Designing a minibinder for a bacterial sterol-binding protein

A methionine is the landmark of this site on a bacterial sterol-binding protein: its flexible, greasy side chain lies in a helical hydrophobic patch bordered by lysines and an arginine. The binder is a 65-residue miniprotein with two helices. All structures and binding effects here are inferred by computation, not observed in experiments.

Target sequence: MDNFLTAEWVERYRLHWNEQSELLQGLKGFSALIEYGWEDGSKPSAFLLVEDGRAIAAGWGEAPGKPVFVMKASAENWRRLREGTLSGRAALLTKKLKFQGSMITAMKYMGPFEKSIALLSAV

Starting binder: MTVEEEVAEYRRLFARFVREERAAARERWRRRGASAEEIAETERGFREGGREFRREIREMRRAAQ

Predicted structure:
Amino acid sequence: MDNFLTAEWVERYRLHWNEQSELLQGLKGFSALIEYGWEDGSKPSAFLLVEDGRAIAAGWGEAPGKPVFVMKASAENWRRLREGTLSGRAALLTKKLKFQGSMITAMKYMGPFEKSIALLSAV
Amino acid sequence: MTVEEEVAEYRRLFARFVREERAAARERWRRRGASAEEIAETERGFREGGREFRREIREMRRAAQ
């Protein structure tokens, strides 16, 4: 758990993402650089580059470009998301997951988004 | 799509998702119980989310001017 949002972690997350047919199909047409970070800025962010639903690159520390979507949460709220005691939908709607980017786009892809949040625990 | 059409879609999606998530939270509380503090925290979250939602609507309209 101390390895969450590290370079090693986000590369494993990328590989697992590409094994999830629901993500690949549900996110066809979706392309974005996504940042996953810490609300208090205490640790570097992880980055995932998604193109047409596929996670084609992972990064950590320095942003490889300008993220299209930024998601940040406290360590406690990341834990709740990973354990499933806080859904991704609830986290977005209640601001426990701080989100920057097009919220309409996030809501259009809410199903795949929730699947991607559930995947956080599998790595 | 016009800005008002985009706003209407956003309102519809937000209202649906809030309704669905509140219902899901109530079902979880019914099954496993919930403290007054947990319920209050959840409701504060929805109020904060609602305020941000309305702010976003205002920004969408202003950007379209």

That methionine is M107, and the target's L93, M103, I104 and M110 share its patch. Initially, binder helix 1 covers these residues, while helix 2 meets the target's T94, K95 and K96. Every swap is in the binder, and each design is built on and compared with the baseline, meaning the best design so far.

Design 1. The swaps are F17I and E48Y. F17 nestles among the target's R89, L93, M107 and M110, while E48 grazes T94. Together they have a roughly neutral influence on predicted binding, and neither is kept. I17 reaches the same partners and Y48 leans on target K95. The salt bridge to target R89 passes from binder E20 to E21, and binder F46 loses its packing against T94. A branched hydrophobic side chain seems tolerable at 17, at least alongside Y48.

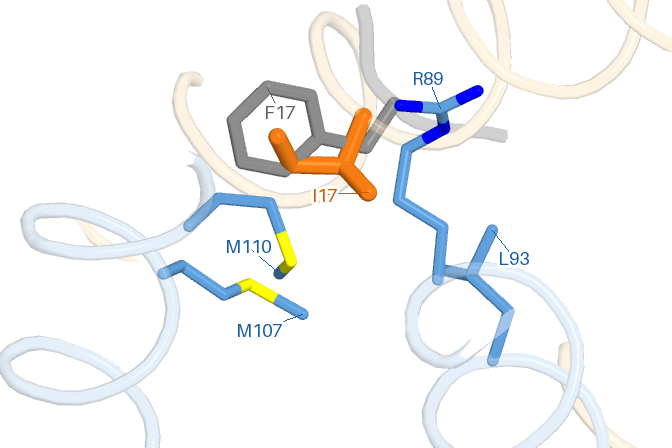
F17I beside target R89, L93, M107 and M110, with the old side chain in gray, the new one in orange and target residues in blue. Throughout, dashed lines are the polar contacts of just the one model drawn; some don't hold up in repeat predictions, and the text doesn't count them.

Design 2. E21V replaces a helix 1 glutamate that rests on target A90. With this swap, predicted binding appears greatly diminished, and it is dropped. No reliable bound arrangement emerges, so there are no new contacts to inspect. Valine is shorter, uncharged and less comfortable in a helix, any of which could matter near the target's positive R89.

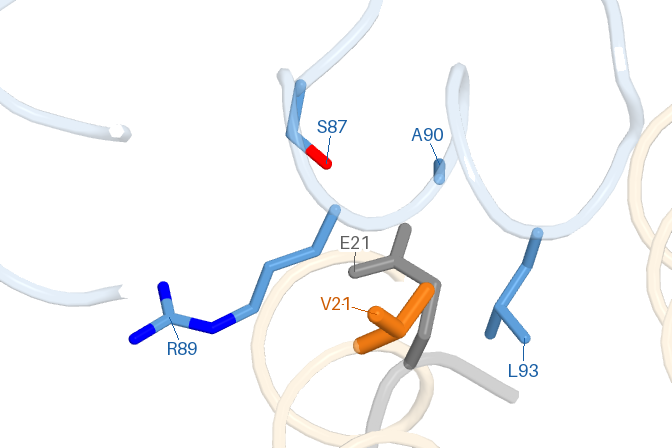
E21V with target S87, R89, A90 and L93.

Design 3. This combines F14H, S35T and G49N. F14 lies against target L93 and M107, S35 sits in the loop without a regular partner, and G49 skims L93 and K95. Relative to the baseline, the design is expected to bind far worse, and it is discarded. Its placement on the target is uncertain, and the effects of the three swaps cannot be separated.

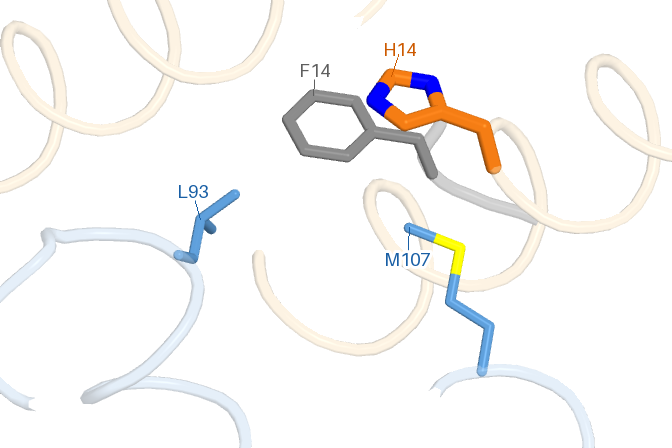
F14H with target L93 and M107.

Design 4. The swaps are E21D, F46I and M60F. E21 touches target A90, F46 touches T94, and M60 has no consistent contact. The combination strongly disfavors predicted binding and is not kept. The binder finds no convincing position. Aspartate preserves the charge at 21 but, like valine, shortens the side chain, so reach may matter there, although either other swap could be responsible.

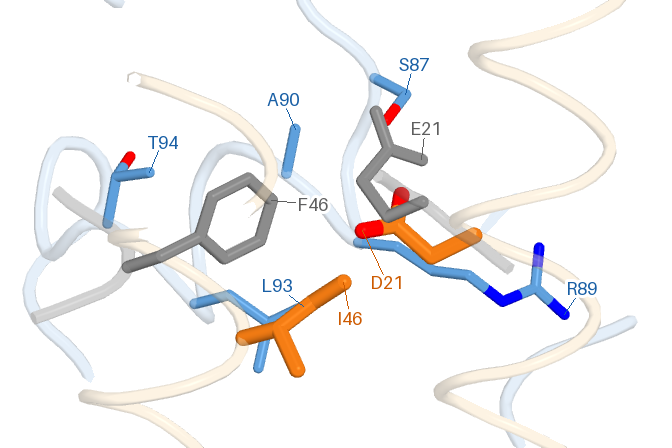
E21D and F46I with target S87, R89, A90, L93 and T94.

Design 5. Y10A, F14L and E21D all fall in helix 1. Y10 covers target M103, I104 and M107, F14 meets L93 and M107, and E21 meets A90. In their presence, modelled binding appears diminished, so the baseline stands. The resulting complex is too uncertain to read. All three side chains shrink, which plausibly leaves the helix fitting the target less closely.

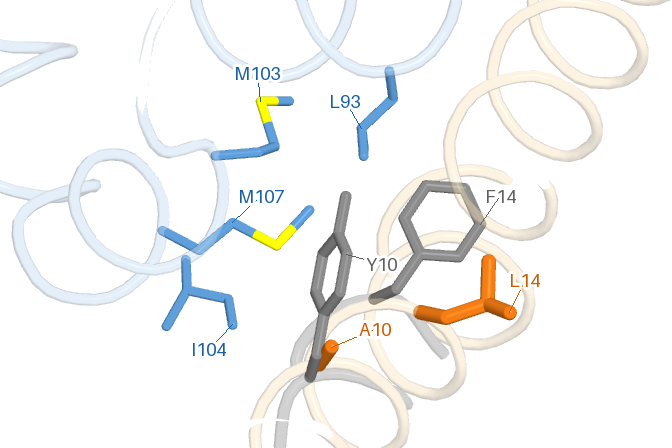
Y10A and F14L, with the variant laid onto the earlier design's pose, beside target L93, M103, I104 and M107.

Design 6. T42H and G49L change helix 2, where T42 has no regular partner and G49 only brushes target L93 and K95. The pair is predicted to bind better, and this becomes the baseline. H42 now rests on L93, and L49 spans L93 and M107. Elsewhere, binder L13, E41 and F46 gain packing against target K108, T94 and L93 respectively, while binder E6 eases off I104 and Y10 leaves M103 and M107. The likely gain is that helix 2 now helps bury the hydrophobic patch. Leucine also suits a helix better than glycine, but neither swap can be credited alone.

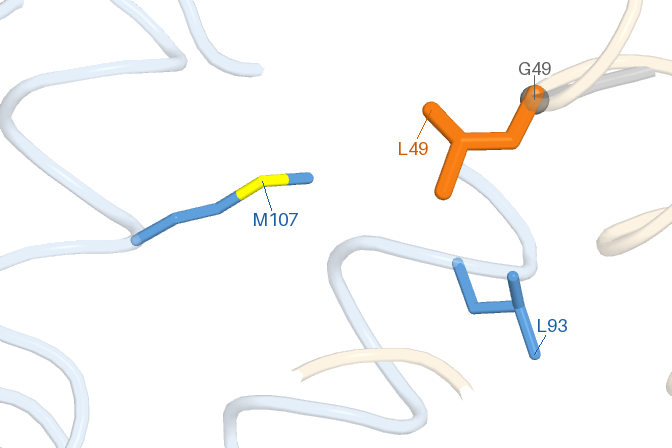
G49L, with the old binder laid onto the new pose, beside target L93 and M107.

Design 7. F46I alters a helix 2 ring that now sits against target L93. The swap strongly disfavors computed binding and is dropped. I46 hardly reaches L93, and binder H42 loses its hold there too. New packing by binder E21 on L93, and by F53 and I57 on target I104, does not compensate. Apparently hydrophobicity is not enough here, and the ring's size or shape helps enclose L93.

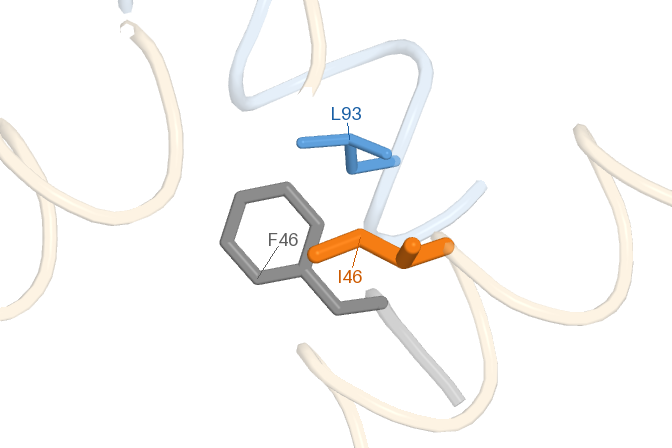
F46I with target L93.

Design 8. F14H is made alone, at a position that in this baseline lies against target M107. With histidine there, predicted binding appears enhanced, and the swap is carried forward. H14 still touches M107, so the contacts do not explain the gain. A smaller, more polar ring may suit the spot now that binder L49 shares M107. The same swap was part of design 3, a reminder that a combined result says little about each member.

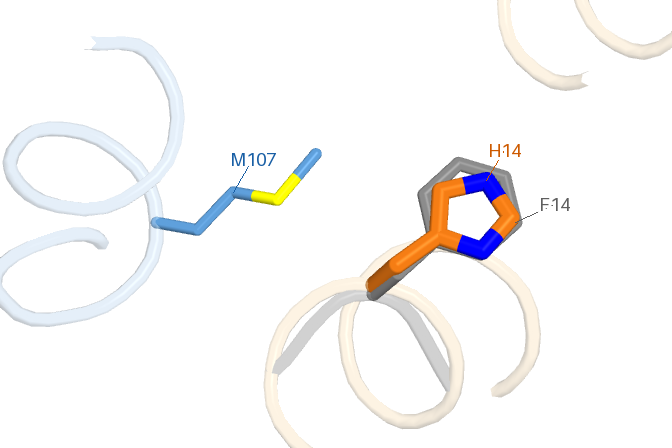
F14H with target M107.

Design 9. E41H replaces a helix 2 glutamate that rests on target T94 and forms a salt bridge with K96. Relative to the baseline, it is expected to bind far worse, and E41 stays. H41 makes only glancing contact with either residue. Histidine is mostly uncharged at neutral pH, so the lost charge pairing and looser packing are the likely causes.

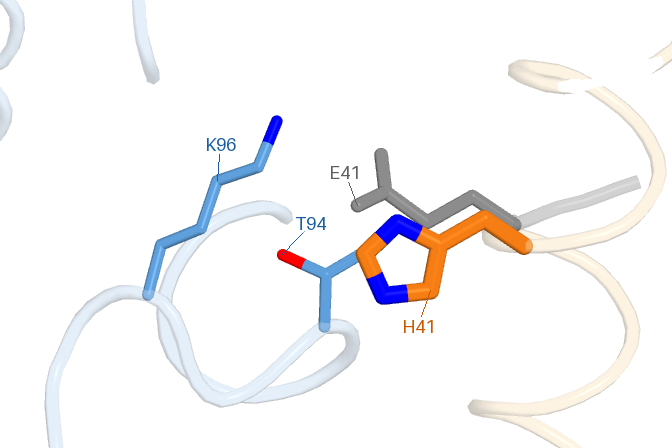
E41H with target T94 and K96.

Design 10. F17M changes the ring seated among target R89, L93, M107 and M110. This swap heavily disfavors predicted binding and is rejected. No dependable complex is obtained. Since isoleucine was tolerated in design 1, aromaticity may matter less than a firm, bulky shape, which flexible methionine lacks. That comparison is loose, because design 1 had another swap and a different baseline.

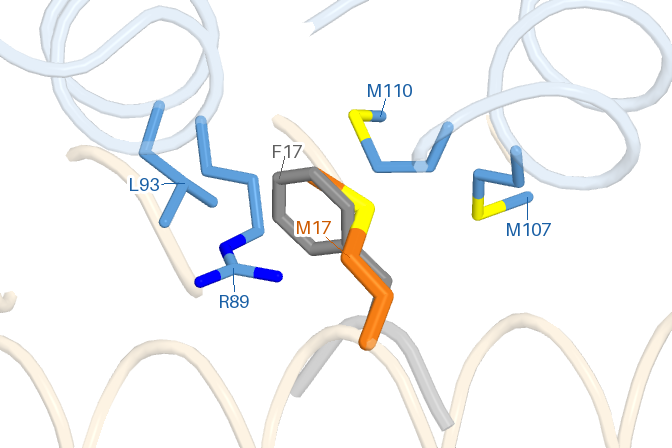
F17M with target R89, L93, M107 and M110.

Design 11. The swaps are E6I, R16W and E52W. In the baseline, E6 grazes target I104, R16 hydrogen-bonds to the backbone of M107, and E52 forms a salt bridge with K95. With all three, modelled binding appears sharply diminished, and none is kept. The binder cannot be placed with confidence. Trading two polar interactions for bulky tryptophans is a plausible cause, though no single swap is isolated.

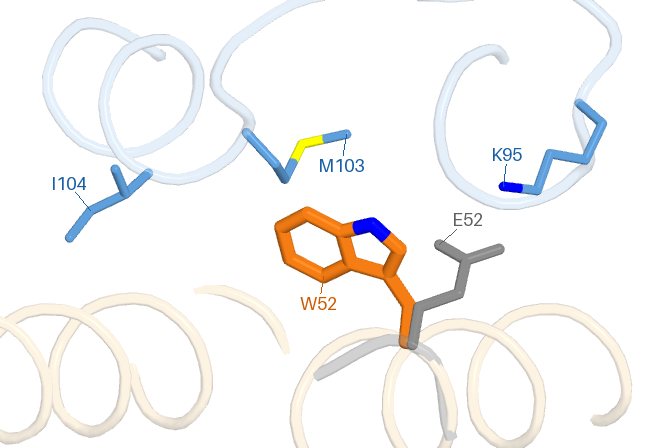
E52W, with the variant laid onto the earlier design's pose, beside target K95, M103 and I104.

Design 12. I39V, R55Q and I57V affect helix 2 positions with no lasting target contact. The trio is predicted to bind better than the baseline and takes its place. The new side chains make no consistent contact either, so the interface offers no explanation. An indirect effect on the binder's own packing or overall charge is possible.

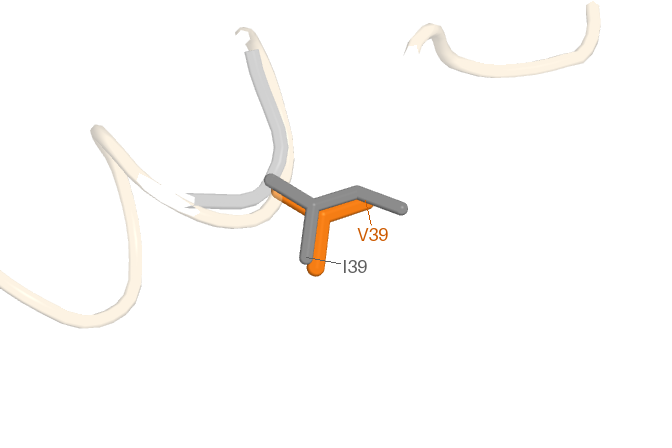
I39V, with no target residue near enough to be drawn.

Design 13. This combines H42T, E43R and L49H. H42 sits on target L93, E43 has no regular partner, and L49 spans L93 and M107. The set strongly disfavors computed binding and is discarded. T42 only brushes L93 and T94, R43 finds no partner, and H49 touches L93, M103 and M107. Binder H14 and R16 lose their interactions with M107, and E48 loses its packing on target K95. A polar ring at 49 may disturb the patch despite touching it, while the return to threonine at 42 may uncover L93.

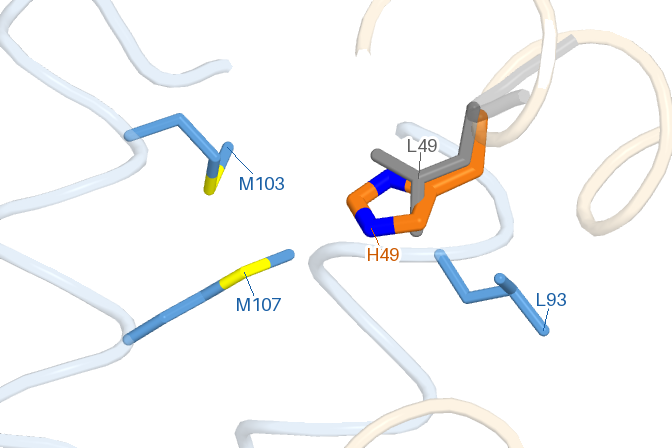
L49H with target L93, M103 and M107.

Design 14. F17M is paired with H42F. F17 contacts target R89, L93, M107 and M110, and H42 contacts L93. In their presence, predicted binding appears much diminished, and the baseline is unchanged. There is no trustworthy bound structure. F17M alone had a similar result in design 10, so this says little about phenylalanine at 42.

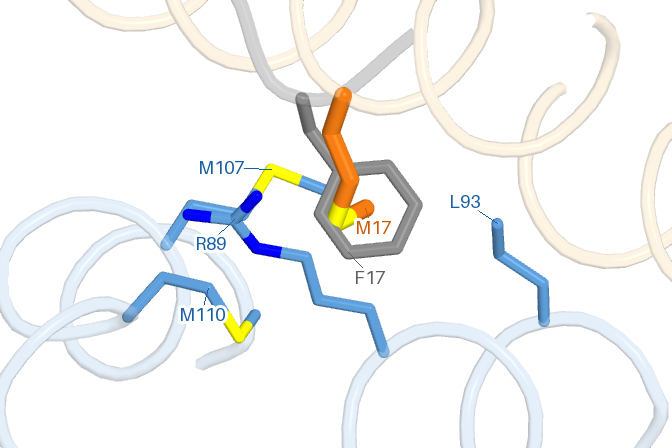
F17M among target R89, L93, M107 and M110.

Design 15. R28Y and G45S alter two light contacts: R28 in helix 1 skims target S87 and A90, and G45 in helix 2 skims L93. The design is expected to bind far worse than the baseline and is dropped. Its docking is unresolved. Position 45 may have no room for a side chain, or tyrosine may fit poorly at 28.

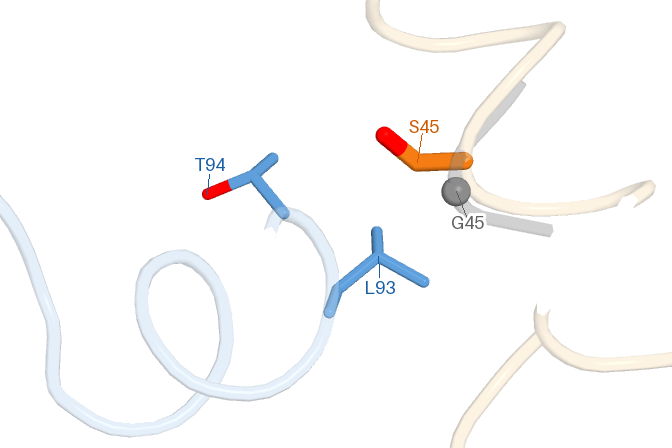
G45S with target L93 and T94.

Design 16. E20Y replaces a helix 1 glutamate that forms a salt bridge with target R89. The swap disfavors predicted binding and is not kept. Y20 still lies against R89, but without the opposite charge. Aromatic rings can pair well with arginine, yet here the carboxylate seems to be worth more.

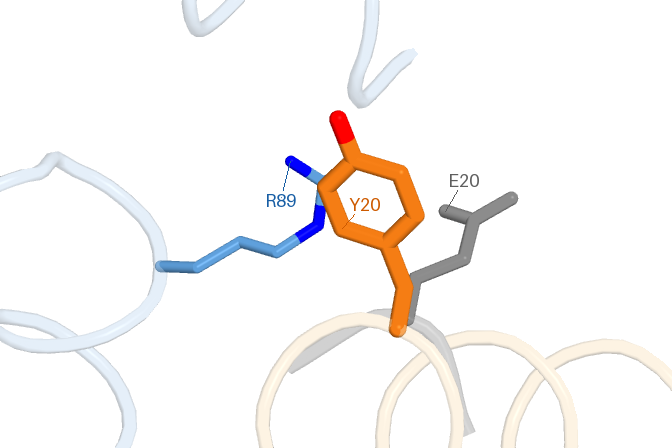
E20Y with target R89.

Design 17. E41H is tried on the current baseline, where E41 still rests on target T94 and pairs with K96. With this swap, computed binding appears greatly diminished, and the glutamate is retained. This time no credible bound position emerges. The agreement with design 9 strengthens the inference that K96 needs an acidic partner here.

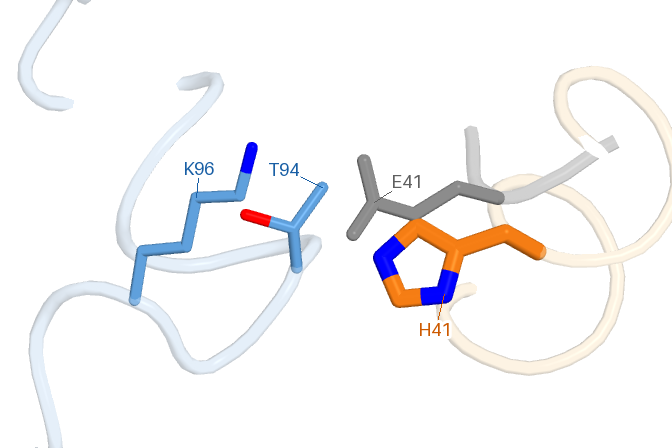
E41H beside target T94 and K96.

Design 18. The swaps are E20R and H42Y. E20 pairs with target R89, and H42 rests on L93. Relative to the baseline, this is predicted to bind far worse, and it is rejected. R20 puts a positive charge close to R89, while Y42 touches L93 and T94. Binder E56 gains contact with target I104, but F17 and L49 come off L93, and R16 loses its hydrogen bond to M107. Charge repulsion would fit design 16, though the larger ring at 42 may also crowd its neighbors away from L93.

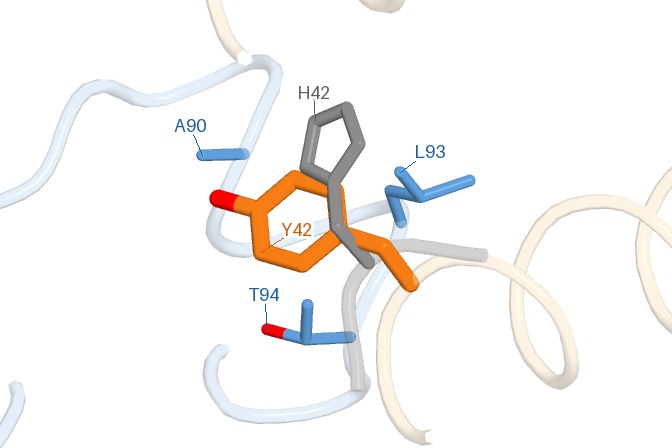
H42Y with target A90, L93 and T94.

Design 19. Y10F and E48F change residues that lie against target I104 and K95 respectively. Together they disfavor modelled binding, and neither is kept. F10 touches M103 and I104, F48 stays on K95, and binder E56 gains a hydrogen bond to the M103 backbone. However, binder R16 and L49 lose their interactions with target M107, and F17 leaves L93. The binder seems to gain at the edge of the site at the expense of its center.

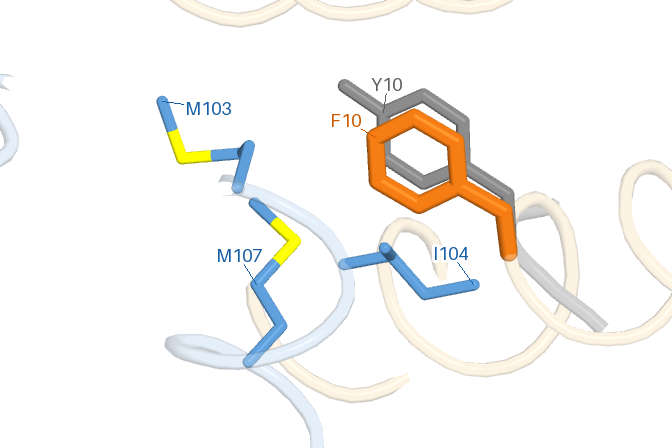
Y10F with target M103, I104 and M107.

The best overall is design 12, which carries F14H, I39V, T42H, G49L, R55Q and I57V. It is predicted to bind far better than the starting binder, and its interface is modelled with confidence.

Final binder: MTVEEEVAEYRRLHARFVREERAAARERWRRRGASAEEVAEHERGFRELGREFRQEVREMRRAAQ

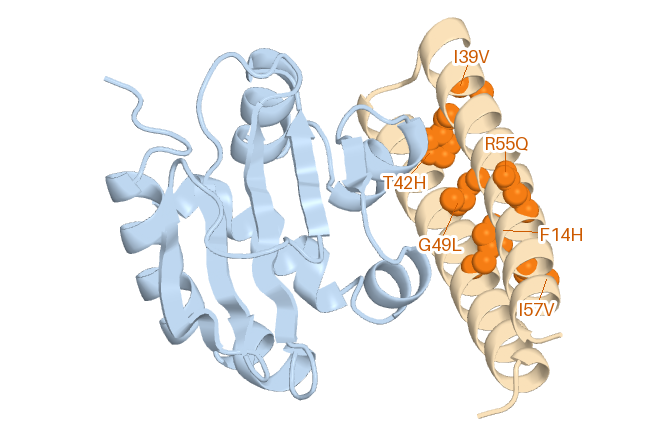
The whole final complex, with the target in pale blue, the binder in pale orange and side chains that differ from the start as orange spheres.

The predictions favor a binder that covers target L93 and M107 with both helices. On helix 1, that means a firm hydrophobic side chain at 17, phenylalanine in the best design, supported by L13, a histidine at 14, and R16 reaching the M107 backbone. On helix 2, it means the ring of F46 together with H42 and L49, which were introduced as a pair. Binder Y10 and M60 cover target I104 at the edge.

Around this core, the predictions favor glutamates facing the target's positive charges: E20 and E21 at R89, E41 at K96, and E52 at K95. Single swaps support keeping 20, 21 and 41, while the evidence for 52 comes only from a combination. They argue against removing those acids, putting methionine at 17 or trimming 46 to isoleucine, and against gaining peripheral contacts at the cost of the packing around L93 and M107.